A phenylalanine sat exposed on a strand of our target, amid hydrophobic side chains ringed by charged ones. That target was the molybdopterin synthase sulfur carrier subunit from Pseudomonadota, and a 65-residue minibinder lay against it with two helices.

The target's sequence: MIQILFFAGIRETLGTSREKLELPAGVATVAALRDHLVARGGAWAALGEHRNLRVAVNQAMVGLDSAVADGDEVAFFPPVTGG

The starting binder: SLSRETRRRDREYAEQILALFERLQRAGGADARRIRREIRRVMREMKAHMYRVDEEEEEEEAEQQ

Predicted structure:
């Protein structure tokens, strides 16, 4: 199980600040996790619309190809100059 | 939905944390360790704030039922 945090404009767009999620089969990277969330539809599409989306895993800023594993904390930040 | 004050505070925390990460990319040695500690502290503060607000909203909704 992972803990996901949503900050600032992302929190506002999604209507939630955090979620615990059982990591789906085949989801082992930040990019795969983002795509899984985007597949929910609706407001979740916002996570896929930002090419400059910033992500931290366990309080370290990482790239989209970085690993995500059970027990991790993943934080999504909007781009610095959001809309 | 969130209040204007909460949205402003969330944005300020996010901007502060991102600026620290950018400084960290340029830092080495003791400076990098100091900046990492500051990032952890600020993220901890932001998380505590978010959890407190979420818990208060959930309690209010439950009491109304």
């Amino acid at each position: 199980m992972i803990q996901i945090l949503f900050f600032a404009g992302i929190r506002e767009t999604l209507g939630t600040s955090r979620e615990k999620l059982e990591l789906p089969a085949g989801v082992a990277t930040v990019a795969a996790l983002r795509d899984h969330l985007v597949a929910r539809g609706g407001a979740w599409a916002a996570l896929g619309e930002h090419r400059n989306l910033r992500v931290a895993v366990n309080q370290a800023m990482v790239g989209l190809d970085s690993a995500v594993a059970d027990g991790d904390e993943v934080a999504f930040f909007p781009p610095v100059t959001g809309g | 939905s969130l209040s204007r004050e909460t949205r402003r505070r969330d944005r300020e925390y996010a901007e502060q944390i991102l600026a620290l990460f950018e400084r960290l990319q340029r830092a080495g040695g003791a400076d990098a360790r100091r900046i990492r500690r500051e990032i952890r502290r600020v993220m901890r503060e932001m998380k505590a704030h978010m959890y407190r607000v979420d818990e208060e909203e959930e309690e209010e909704e439950a009491e109304q039922q």

Every structure and binding effect here was predicted by computer, and none was measured at the bench. Each mutant was made from the reference, meaning the best design so far, and replacements were always in the binder.

We began with Met46→Ile, in the second helix, where methionine rested on the target's Phe7. Predicted binding was about the same, so the reference stayed. Isoleucine also reached Phe7, which suggested that this contact did not require methionine.

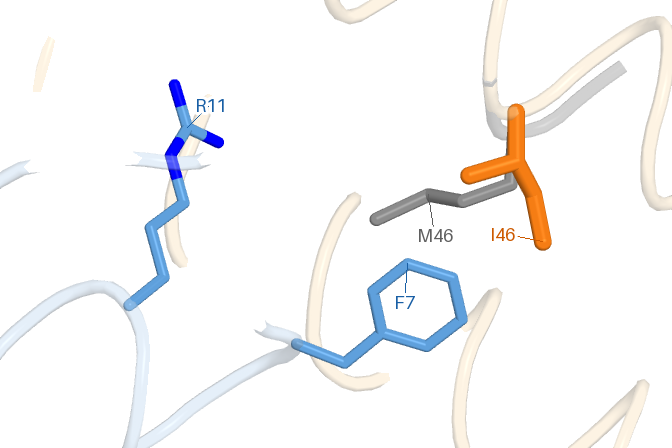
Met46→Ile near target Phe7 and Arg11, with the old side chain gray, the new one orange and target residues blue. Only one of the repeated predictions is pictured each time, with dashes for its possible hydrogen bonds; some don't hold up in repeat predictions, and the text doesn't count them.

One turn away came Met43→Phe, at a methionine touching target Phe7 and Gln59. This mutant was a better predicted binder and became the reference. The ring kept both partners and added target Leu5, Ala75 and Phe77, probably filling the hydrophobic patch across the strands more completely.

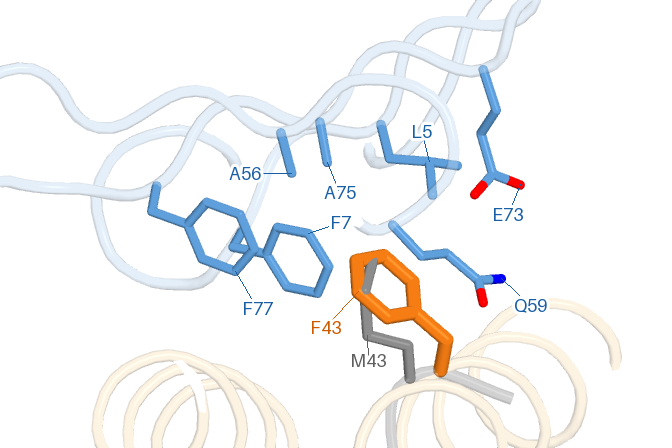
Met43→Phe among target Leu5, Phe7, Gln59, Ala75 and Phe77.

The next mutant combined Arg7→His, Gln25→Asp and Phe43→Met. Binder Arg7 had leaned on target Glu12, Gln25 had no regular partner, and Phe43 had covered the patch. The result was a poorer predicted binder, and it could not be placed reliably on the target. Losing the ring plausibly contributed, though the other replacements may have too.

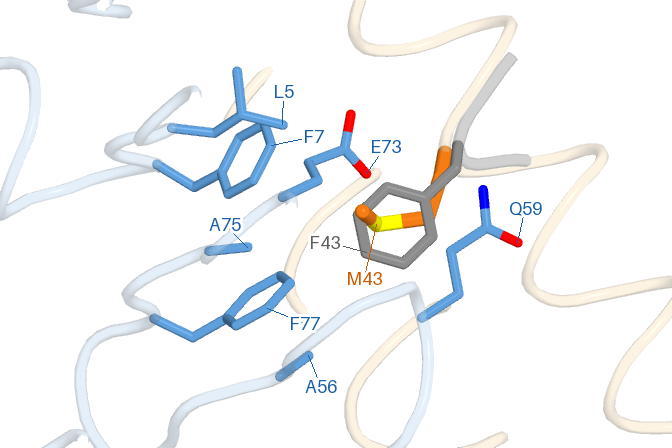
Phe43→Met with target Leu5, Phe7 and Phe77.

Then came Gln25→Ala, Arg40→Asn and Lys47→Asn. Gln25 lacked a lasting contact, Arg40 grazed target Gln59, and Lys47 lay against target Leu5 while forming a salt bridge with Glu73. This was a far poorer predicted binder. No dependable bound arrangement emerged, so the loss of lysine's charge was only a possible cause.

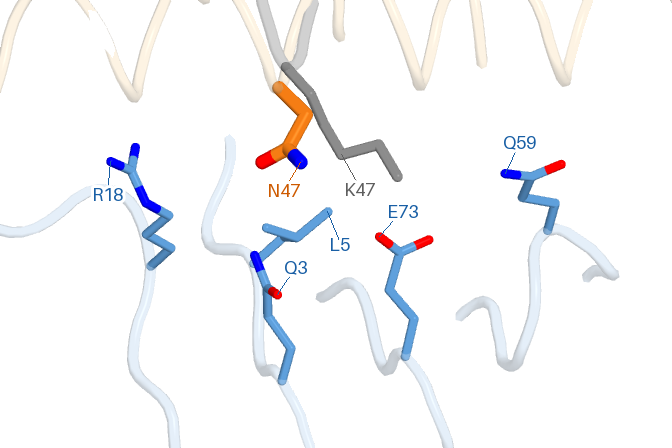
Lys47→Asn near target Leu5 and Glu73.

Phe43→Leu put an aliphatic side chain in place of the ring spanning the patch. It made a poorer predicted binder, again with an uncertain position on the target. Hydrophobicity alone was apparently not enough here.

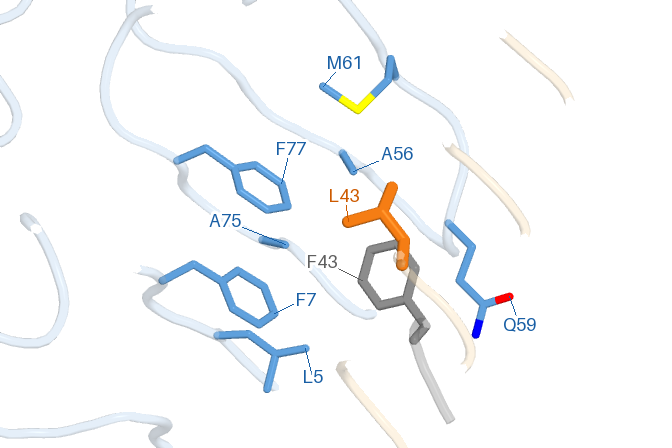
Phe43→Leu with target Leu5, Phe7, Gln59 and Phe77.

Gln25→Arg, Met46→Ala and Asp54→Glu arrived together. Gln25 had no steady partner, Met46 touched target Phe7, and Asp54 paired with target Arg18. The mutant was a better predicted binder, and all three were carried forward. Arg25 found no regular contact, Ala46 still met Phe7, and binder Met50 gained target Leu5. Glu54 kept the salt bridge, lay along Arg18 and hydrogen-bonded to target Ser17. Its longer reach may have helped, but its share could not be separated.

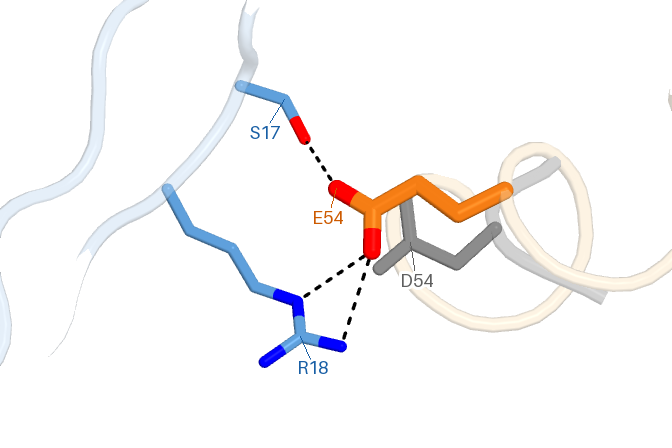
Asp54→Glu beside target Ser17 and Arg18.

In the binder's opening loop, Leu2→Met changed a residue that by then had no consistent contact. A better predicted binder resulted and took over as the reference. Met2 settled against Arg11 and Glu12 on the target's helix, perhaps because a longer, flexible chain could reach their aliphatic stems.

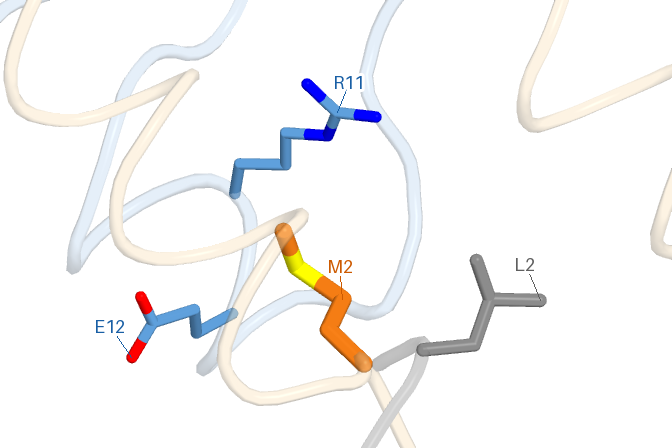
Leu2→Met near target Arg11 and Glu12, with the old binder laid onto the new pose.

Phe43→Ile returned to the ring that touched target Leu5, Phe7, Gln59, Ala75 and Phe77. This mutant proved a far poorer predicted binder. Isoleucine retained only Gln59 and Phe77, and seemed too compact to span the patch.

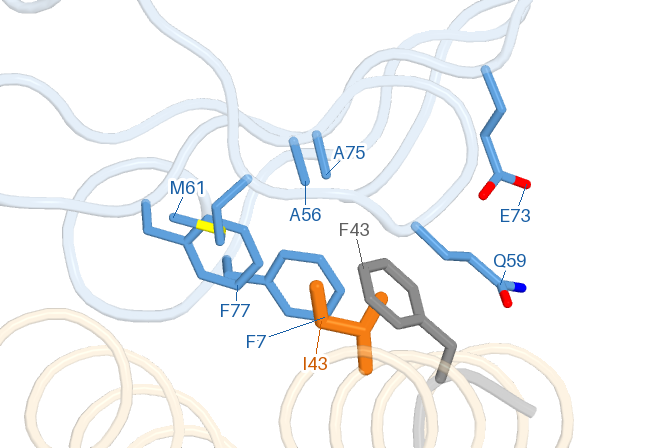
Phe43→Ile among target Phe7, Gln59, Ala75 and Phe77.

In the first helix, Ala14→Ile enlarged a residue sitting against target Phe7. The outcome was a far poorer predicted binder, even though isoleucine added target Phe77 and Val80. Meanwhile, binder Asp10 lost its hydrogen bond to the backbone of target Ala8, and binder Ile17 left Phe7. The extra bulk probably disturbed its neighbours' fit.

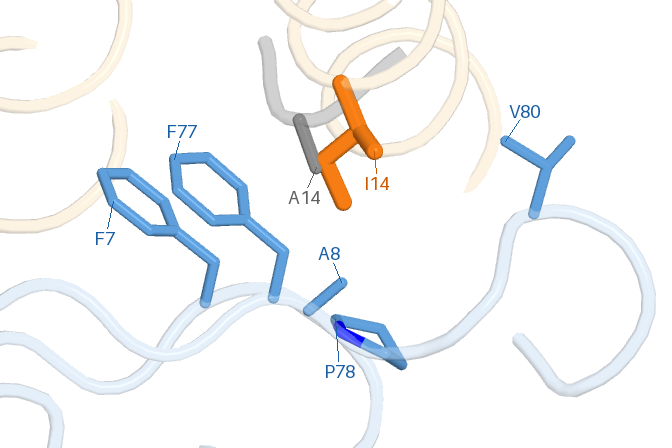
Ala14→Ile with target Phe7, Ala8, Phe77 and Val80.

With Phe43→Val, the ring over the strands gave way to a small branched side chain. That gave a far poorer predicted binder. Valine reached only target Gln59, presumably leaving the hydrophobic patch poorly covered.

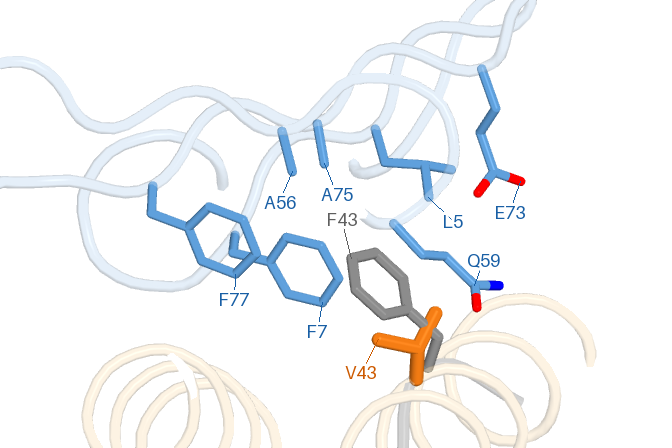
Phe43→Val near target Phe7, Gln59 and Phe77.

Phe21→Glu was then paired with Phe43→Met. Binder Phe21 had covered target Ala56, Gln59, Ala60 and Met61, next to the patch under Phe43. The pair made a poorer predicted binder. Glu21 kept Met61 and formed a salt bridge with target Arg54, while Met43 touched Ala56, Gln59, Met61 and Phe77 but missed Leu5, Phe7 and Ala75. The new charge pair apparently could not make up for two lost rings.

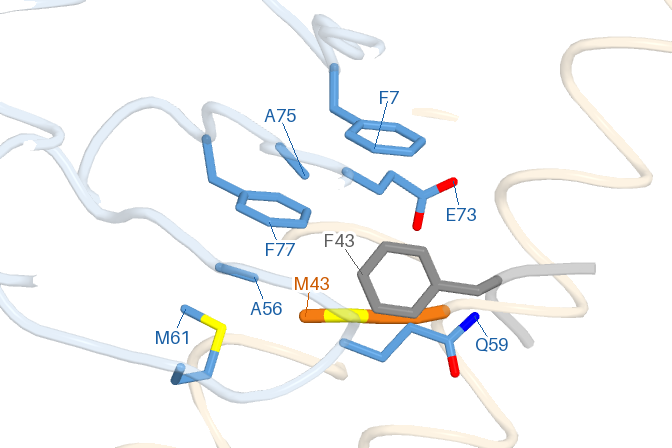
Phe43→Met with target Ala56, Gln59, Met61 and Phe77.

Glu54→Trp replaced the glutamate that bonded to target Ser17 and Arg18. This was a poorer predicted binder. Tryptophan merely brushed Arg18, suggesting that charge and hydrogen bonding mattered more than bulk there.

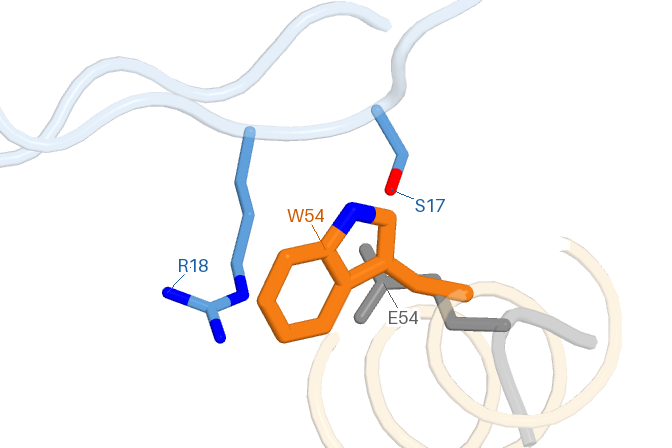
Glu54→Trp beside target Ser17 and Arg18.

Arg40→Lys exchanged one positive residue for another where the binder skimmed target Gln59. Predicted binding hardly moved, and the reference was kept. Lysine's contact was just as faint, as might be expected at the rim of an interface.

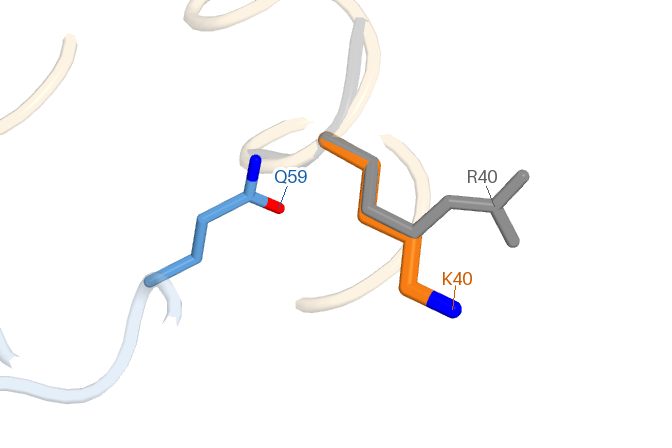
Arg40→Lys near target Gln59.

Next was Asp10→Trp. The aspartate had hydrogen-bonded to the backbone of target Ala8 and formed a salt bridge with target Arg11. The mutant came out a poorer predicted binder. Tryptophan bonded to the target's Phe6 backbone and touched its Phe7, Arg11 and Ser17, but binder Ala46 and Met50 lost Phe7. The missing charge and the crowding may both have cost something.

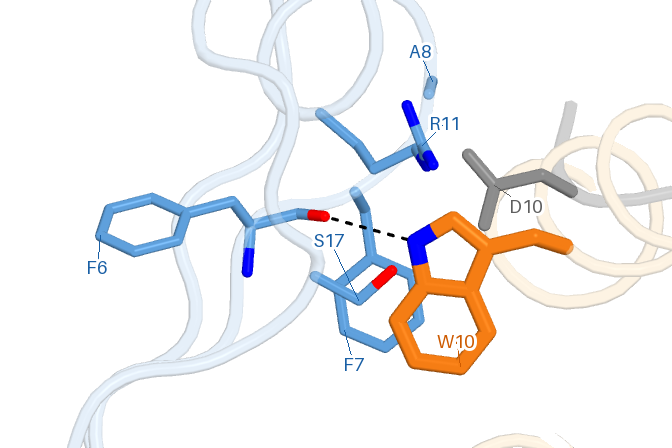
Asp10→Trp among target Phe6, Phe7, Ala8, Arg11 and Ser17.

Another mutant carried Asp10→Pro, Glu15→Lys and Leu18→Ile. On the target, Asp10 had held Ala8 and Arg11, Glu15 had touched Val80, and Leu18 had met Arg54 and Phe77. It was a poorer predicted binder. Pro10 touched Arg11 without the polar bonds, Lys15 had no stable partner, and Ile18 kept leucine's contacts and added Val80. Proline could also have strained the helix, though no single replacement could be blamed.

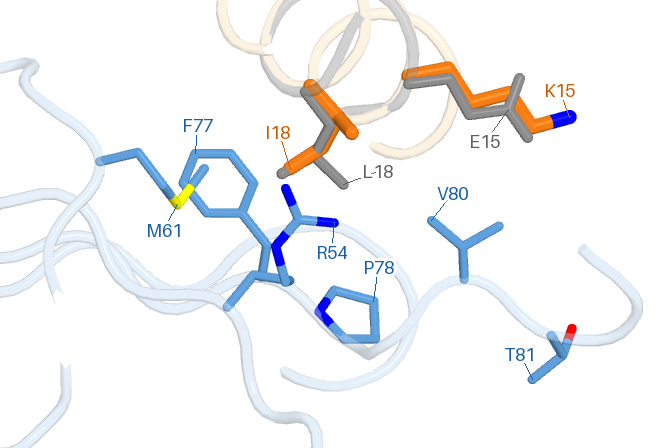
Leu18→Ile and Glu15→Lys near target Arg54, Phe77 and Val80.

Tyr13→Phe and Glu22→Asp altered two first-helix residues, neither in steady contact with the target. Together they gave a better predicted binder, which became the reference. Phe13 just reached target Phe7, Asp22 formed a salt bridge with target Arg54, and binder Glu15 gained a hydrogen bond to target Thr81. The polar contacts were a plausible explanation, but neither replacement was tried alone.

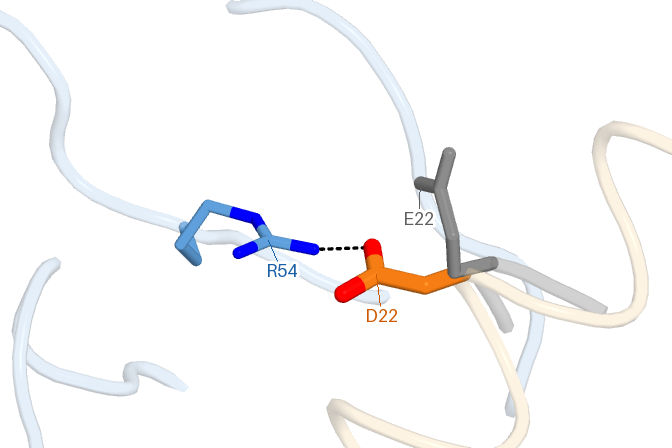
Glu22→Asp beside target Arg54.

That mutant was the best overall, and a far better predicted binder than the start. It carried Leu2→Met, Tyr13→Phe, Glu22→Asp, Gln25→Arg, Met43→Phe, Met46→Ala and Asp54→Glu.

Its sequence: SMSRETRRRDREFAEQILALFDRLRRAGGADARRIRREIRRVFREAKAHMYRVEEEEEEEEAEQQ

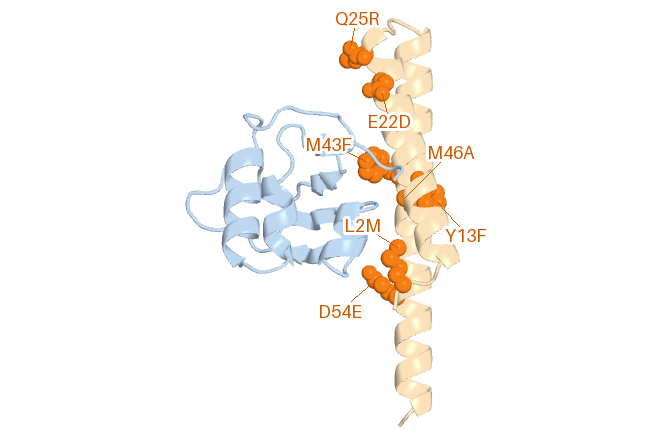
The whole final complex, with the target pale blue, the binder pale orange and side chains that differ from the start as orange spheres.

So what did this target want? The predictions favored a closely fitted hydrophobic centre over its Phe7 and Phe77. Binder position 43 did best with phenylalanine, ahead of methionine, leucine, isoleucine and valine, while position 14 preferred small alanine to isoleucine. Binder Ile17, Leu18, Phe21 and Met50 completed that surface, position 46 accepted several nonpolar side chains, and methionine at position 2 extended the contact to the target's helix.

Around the centre, the favored designs matched the target's charges. Acidic residues at binder positions 10, 22 and 54 faced target Arg11, Arg54 and Arg18, respectively, and binder Lys47 faced target Glu73, although positions 22 and 47 were only ever changed alongside others. The predictions argued against giving up the ring at 43, crowding position 14, or trading the acids at 10 and 54 for bulky tryptophan.